# A minibinder against a helical surface of a J domain-containing protein

The surface covered by this binder belongs to a J domain-containing protein from Schizophora flies. It is mostly helical, with a short stretch of loop at one edge. Leucine, methionine and tyrosine side chains form a nonpolar patch, with polar and charged groups alongside.

Target sequence: MRRTFAYLRTGFSGLNINGINELTARHVSSVCWNCQKPGKNMICGDCGSLQDVDNNTNYFELLNFPTKFELQASELTQRFRQLQARVHPDKYSNKTTREQTNSADWSSLINKAYKTLAAPVERGQYMLQLEGEQMPQDNSALNTAFLMAMMERNEEVEEADDSKALDQLYAQIVQELADKANKLTAQFETNDLAAVKQTLVEMKYLLSIQNSIKKKQQQLMSNVA

Starting binder sequence: MTMIEFLERRVEHYKRKVAGYKRRKAARGGPDEEEDQSLEDAQTILMLYQMYLAYYRAKAAAQ

Predicted structure:
């Protein structure tokens, strides 16, 4: 016990004699706030209390997936629903204020993780972020032929005046996005991050055109034809 | 009309769309997923026309 006082002379601001492990642990949340037993699970294995949210949690780990681009959408949705059912605020309405807060924070993080992993572009950008990489900020050196094709595609959307033409354009974009998602799977598997970034930029243009088609489809549906 | 004149009109059109979305975002005081996505999409399409306009201007200057 007396030898622990040596920690007080290390010069750390806010030094705590019993807090060497506590200082380290506050970044990892390694003990239950309710029963003080060790553990890092979202729900304490000993007392069942819902722990404080860890916003640094890897989204793949949170939803119990390997950190890989390829995943099955139906399995992702099933895992998301199972996890939300365990932490949803409705389950915690009669619990302490801390657990009610934790329920809302975990539910919000699970929603964010699901939305991120459900969309191939968002999933790919997230995986780049996990690698310490960023999306390109300057597109001036992009494939000119692709950019010309995207401009021509957007002009087809602007000129379309019936639902059949828009439906055909939409189906083409859906297929192109699926093809690019398959490229991303292979590119991540070979760790070709330059190709990943290029493919993601291309998919962002396709998604923006797809959204323009959806808006125009909605406009035509609201008109009595 | 020339290709450059056409692209200039498209760039101006999308600049106005982007400015409109930005004004609504500034006035709103909070996130709106649909309008935030619409702003991002308009910016992406604007970038597309700006790059194509720059390409044709450079091509014309080289003639």

All structures and outcomes described here were computed, and none was measured in an experiment.

In the starting model, helix 2 of the 63-residue binder lay along the target. Its L48, M51 and Y52 rested on the patch around target L147, M148, M150, M151 and Y205, while its D41 and Y49 made hydrogen bonds nearby. Helix 1 directed R10 and Y14 toward the target's acidic E155 and E158. Throughout, residues numbered above 100 belong to the target, and all mutations are in the binder.

The candidates form a ranked series of variants. Each was made from, and compared with, the current lead, meaning the best design up to that point.

## 1. L48F

The L48F candidate was predicted to bind far worse than the starting design. In helix 2, L48 had nestled among target L147, M150, M151 and Y205, whereas the mutant could not be placed reliably. Phenylalanine is also nonpolar, so the likely difficulty was the size and rigidity of its ring.

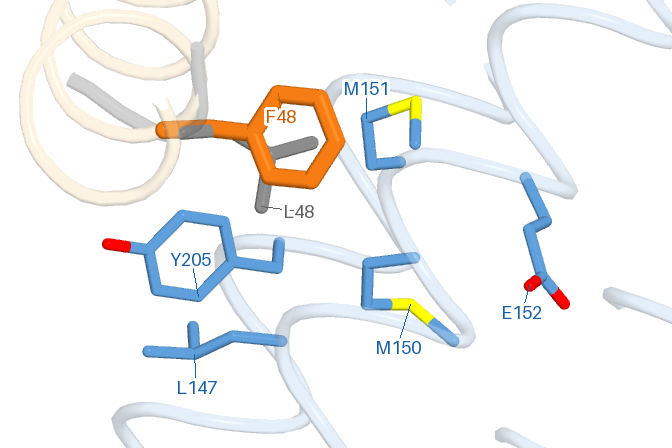
L48F laid onto the earlier pose, with the old side chain in gray, the new one in orange, and target residues including L147, M150, M151 and Y205 in blue. Only one of the repeated predictions is pictured each time, with dashes for its possible hydrogen bonds; the text goes by what most predictions agree on, which may be fewer bonds.

## 2. Y49K

Y49K was expected to weaken binding severely. The helix 2 tyrosine had lain against target M151 and E155 and hydrogen-bonded to N154 and E155. With lysine, no dependable binding arrangement emerged. A positive charge might seem suited to E155, but it probably could not replace a ring that offered both a packing surface and a well-positioned hydroxyl.

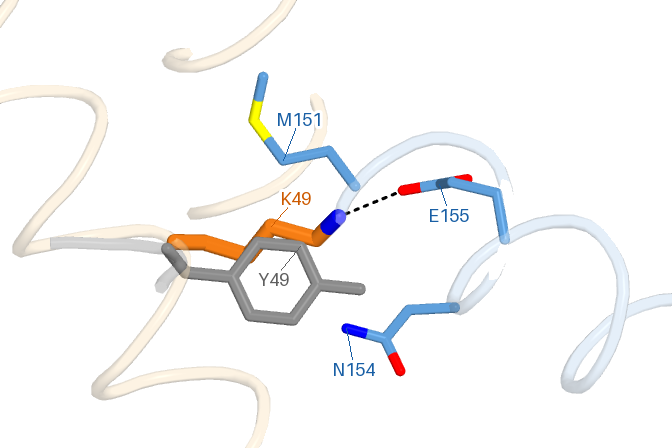
Y49K beside target M151, N154 and E155.

## 3. R10P

Relative to the current lead, R10P seemed to strongly disfavor complex formation in the model. R10 had formed a salt bridge from helix 1 to target E155, and the mutant's position on the target was uncertain. Proline removes the charge and also lacks the backbone NH that a helix uses for hydrogen bonding, so either loss may have contributed.

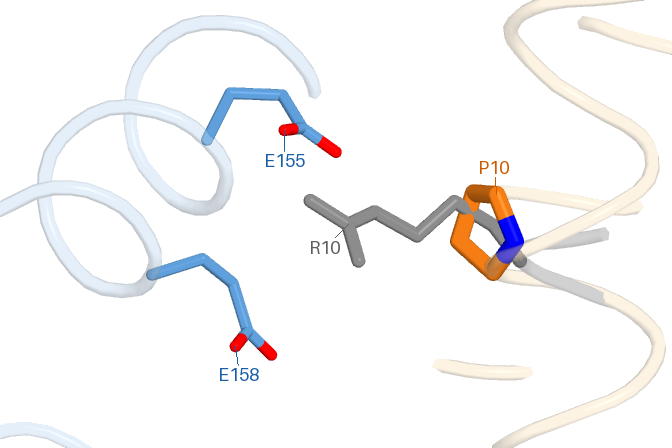
R10P laid onto the earlier pose, near target E155 and E158.

## 4. D41N and Y52V

Together, D41N and Y52V were predicted to be highly detrimental to binding. In helix 2, D41 had hydrogen-bonded to target S208 and N211, and Y52 had covered M148 and M151. No trustworthy model of the new complex was obtained. Valine is short and a poor helix former, which makes it a plausible cause, but its effect could not be separated from that of the asparagine.

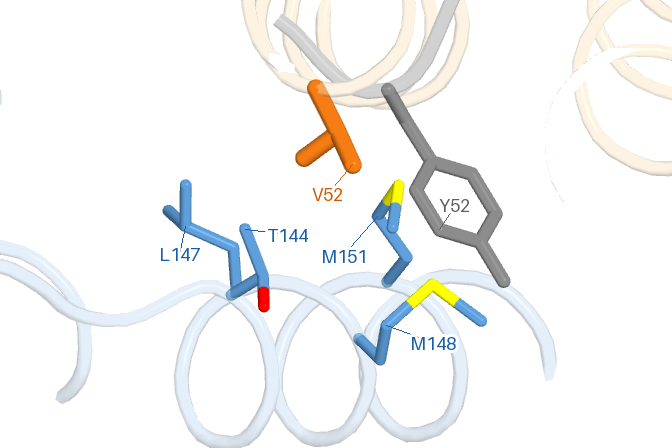
Y52V with target T144, L147, M148 and M151.

## 5. L48Y

With L48Y, the binder's engagement with the target was expected to be greatly impaired. Leucine's fit against target L147, M150, M151 and Y205 gave way to an ill-defined complex. Tyrosine adds a hydroxyl to the bulk of phenylalanine, and the similar results for both suggested a site too confined for an aromatic ring.

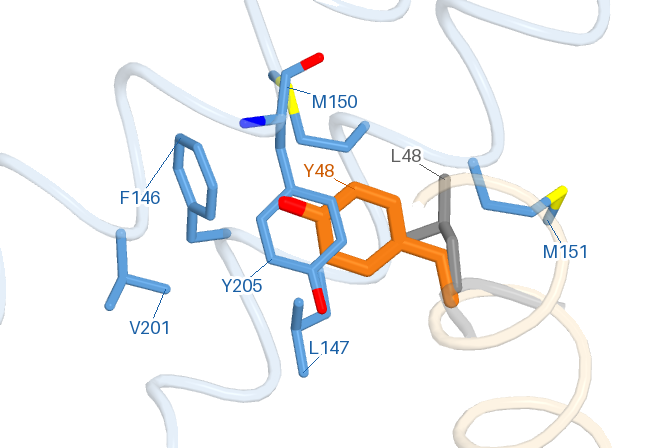
L48Y laid onto the earlier pose, among target F146, L147, M150, M151, V201 and Y205.

## 6. Y52K

The Y52K candidate was modelled as a much poorer binder. The tyrosine ring had rested on target M148 and M151, and the lysine variant found no convincing placement. Methionines pack well against nonpolar groups but offer nothing to balance a charge, so lysine was probably a poor match for them.

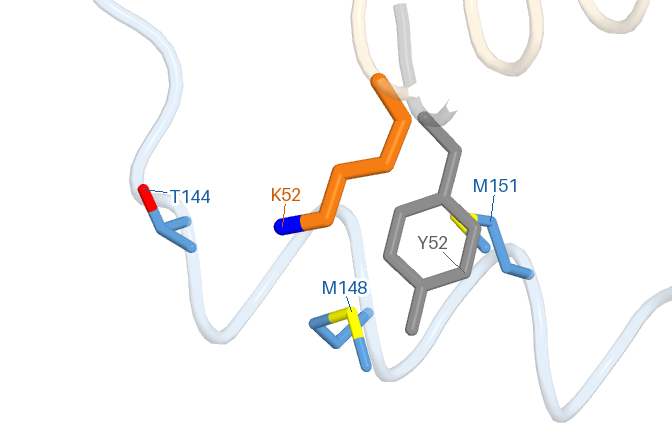
Y52K near target T144, M148 and M151.

## 7. F6V and L48V

F6V and L48V together were expected to weaken binding. In helix 1, residue 6 exchanged its contact with target E155 for one with M151. V48 kept only M150 among leucine's former partners, and the binder shifted.

New packing appeared, including binder L7 on target L147 and binder I45 on target Y205. However, the hydrogen bonds from Y14 to target E158 and from D41 to target S208 were lost, as was the salt bridge from E40 to target K204. Valine may have underfilled the leucine site, although neither mutation was examined alone.

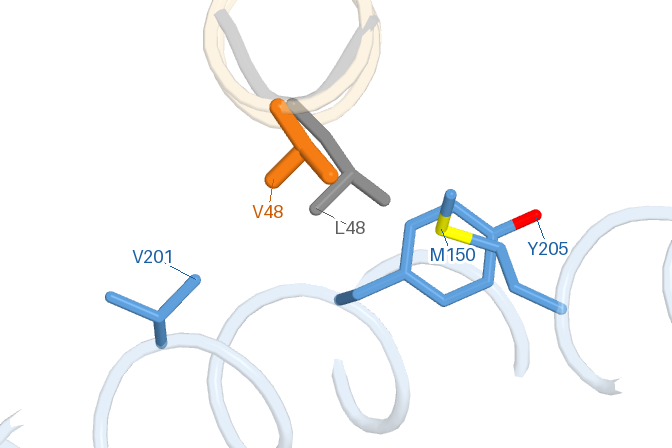
L48V with target M150, V201 and Y205, the old binder laid onto the new pose.

## 8. E33D

In the prediction, E33D seemed to leave complex formation essentially unaffected. Aspartate is a methylene shorter than glutamate, yet it still formed the salt bridge from helix 2 to target K115. Side-chain length apparently mattered little here, and the starting design remained the current lead.

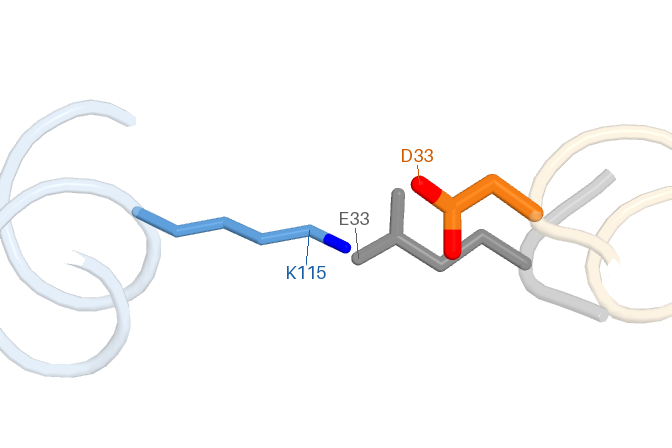
E33D beside target K115.

## 9. M51L

M51L was predicted to be beneficial for binding, and this candidate became the current lead. The helix 2 methionine had touched target L147 and the loop residues N139 and S140. Leucine kept L147 and N139 but lost S140, so the contacts alone did not explain the gain. One possibility is that leucine, being less flexible, gave up less freedom on packing.

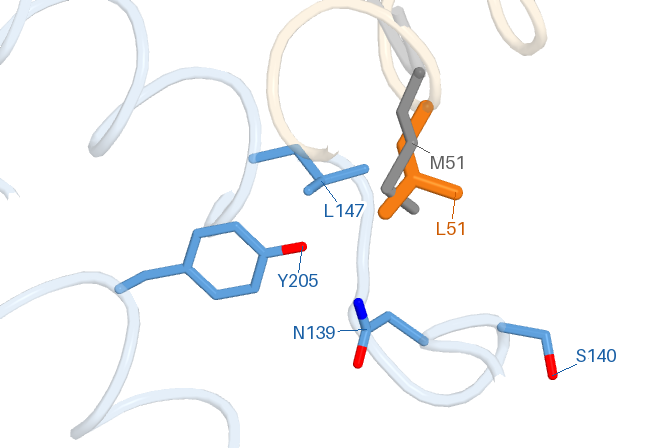
M51L with target N139, S140, L147 and Y205.

## 10. R10E

Once the binder took on R10E, its predicted engagement with the target was severely impaired. The salt bridge to target E155 disappeared, E10 found no lasting partner, and the binder adopted a different pose. Repulsion from target E155 and E158 was the likely cause. Because glutamate is comfortable in a helix, this result pointed to charge more clearly than R10P had.

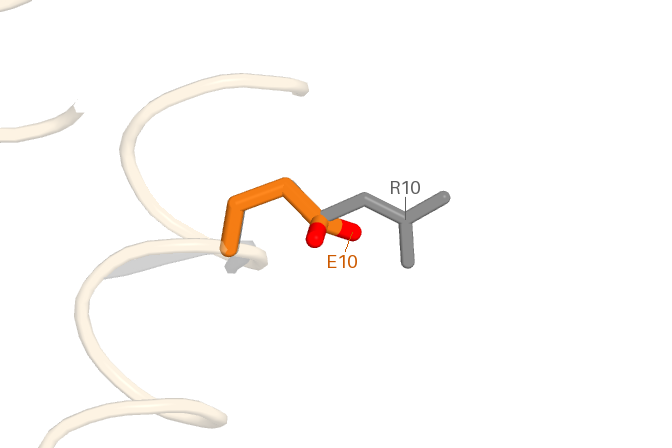
R10E with the old binder laid onto the new pose and no target residue near enough to be drawn.

## 11. D41H

The D41H candidate was predicted to bind about as well as the current lead, and it was not carried forward. Histidine kept aspartate's packing against target S208 and N211 and its hydrogen bond to S208, but lost the bond to N211. It also reached target L207, while binder I45 gained contact with S208. The added packing may have offset the lost bond, and a negative charge appeared unnecessary here.

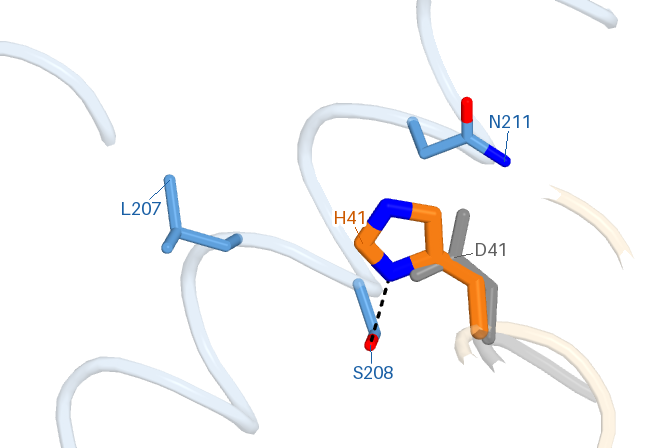
D41H beside target L207, S208 and N211.

## 12. M47S

M47S was expected to improve binding, and it joined M51L in the current lead. The long helix 2 methionine had only grazed target N139 and Y205. Serine formed a hydrogen bond to Y205, and binder L51 came into contact with target S140. At this edge of the patch, a small polar group with a definite partner appeared more useful than loosely placed bulk.

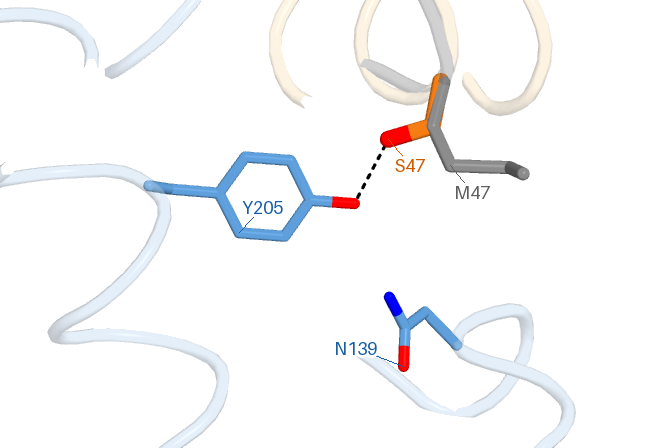
M47S near target N139 and Y205.

## 13. E33R

Relative to the current lead, E33R seemed to make little difference to modelled complex formation, and it was not retained. The salt bridge to target K115 was replaced by neighboring positive charges, a change that would ordinarily be unfavorable. The pair may have been exposed enough for water to screen it. Taken with E33D, the result suggested that this salt bridge contributed little.

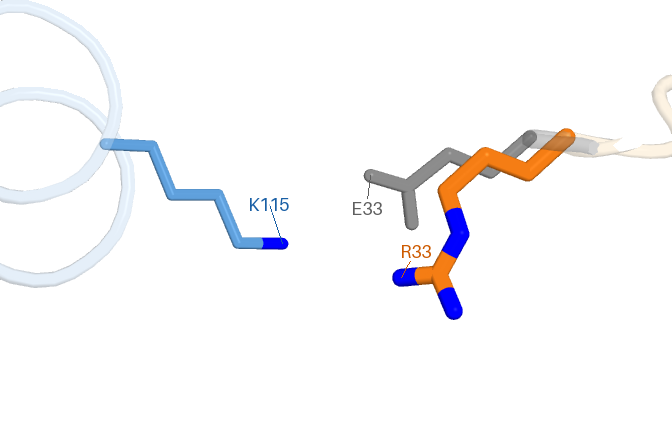
E33R beside target K115.

## 14. R10K and Y52L

R10K with Y52L was computed to be beneficial for binding, and both entered the current lead. Arginine had paired with target E155, whereas lysine bridged E155 and E158. Leucine preserved tyrosine's packing on target M148 and M151 and extended it to L147. Binder I45 and Y56 also gained contacts, with target S208 and M148 respectively.

Each mutation kept the chemistry of its site, a cation facing acids or a hydrophobic group facing methionines. Since they came together, the gain could not be assigned to either.

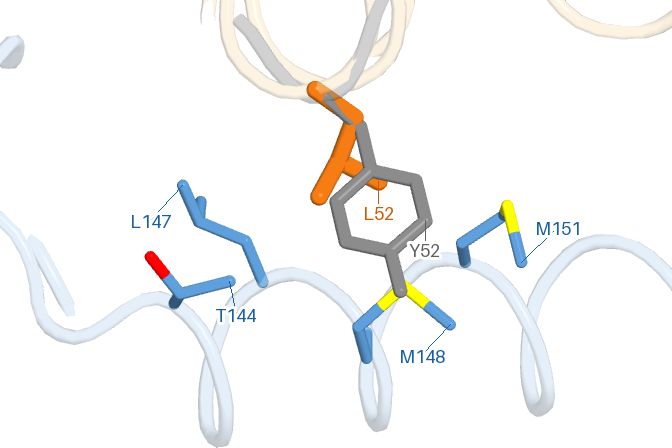
Y52L with target T144, L147, M148 and M151.

## 15. Y49K

When the current lead took on Y49K, its engagement with the target was expected to be impaired. This time lysine formed a salt bridge with target E155, but tyrosine's packing on M151 and its hydrogen bond to N154 were gone. Binder Y14 also lost its bond to N154, and I45 its contact with target S208. As in the starting background, charge seemed an inadequate substitute for tyrosine's combined roles.

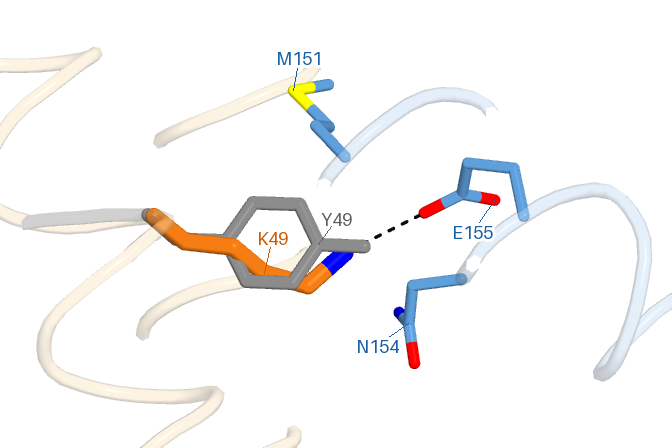
Y49K among target M151, N154 and E155.

## 16. L7I and I45Q

The candidate bearing L7I and I45Q was predicted to bind about the same, and the current lead stood. In helix 1, I7 settled against target M151, which leucine had only brushed. In helix 2, Q45 replaced packing on target N154 and S208 with hydrogen bonds to them.

Binder M3 and Y55 gained packing on target M151 and M148 respectively. Meanwhile, Y14 lost its hydrogen bonds to target N154 and E158, and D41 its bond to S208. The gains and losses appeared to cancel.

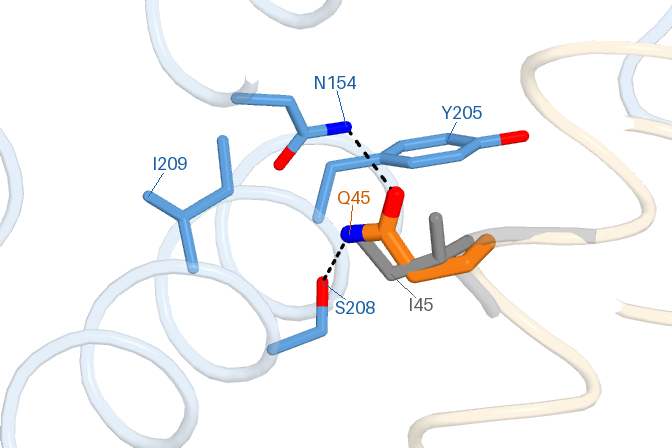
I45Q with target N154, Y205, S208 and I209.

## 17. L52H

L52H was expected to weaken binding sharply, and it was set aside. Leucine had spanned target L147, M148 and M151, whereas histidine touched only M151 in an altered binding arrangement. Tyrosine had been accommodated here, so the polarity of the imidazole was a likelier cause than the presence of a ring.

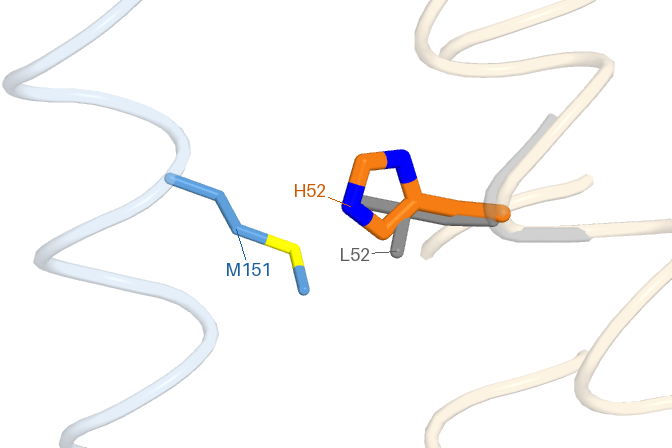
L52H near target M151, with the old binder laid onto the new pose.

## The resulting design

The best design overall was candidate 14, which carried R10K, M47S, M51L and Y52L. It was predicted to bind far better than the starting design, and its interface was modelled with confidence.

Final binder sequence: MTMIEFLERKVEHYKRKVAGYKRRKAARGGPDEEEDQSLEDAQTILSLYQLLLAYYRAKAAAQ

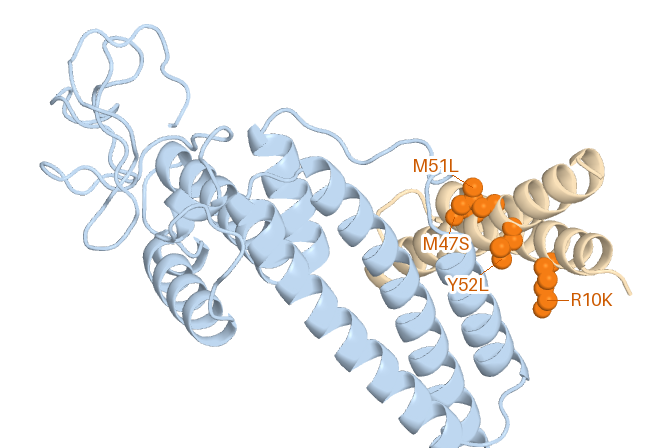
The whole final complex, with the target in pale blue, the binder in pale orange, and side chains that differ from the start as orange spheres.

## What the target wants from a binder

The predictions favored a nonpolar face on helix 2, with leucines at binder positions 48, 51 and 52 covering target L147, M148, M150, M151 and Y205. Aromatic rings at 48 and lysine or histidine at 52 were strongly disfavored. Valine at either position also fared poorly, though it was seen only alongside another mutation.

Around this core, the models favored tyrosine over lysine at binder position 49, where it could pack on target M151 while hydrogen-bonding to N154 and E155. They preferred a small hydroxyl-bearing residue at 47, facing target Y205. Position 10 called for a positive side chain toward target E155 and E158, with glutamate and proline to be avoided.

Binder positions 33 and 41 were more forgiving, as were 7 and 45 when changed together. The contrast between positions 10 and 33 showed that a salt bridge in a model need not be an important one. Overall, the predictions favored well-fitted leucines on the methionine-rich patch, hydrogen bonds at its border, and a cation facing the neighboring acids.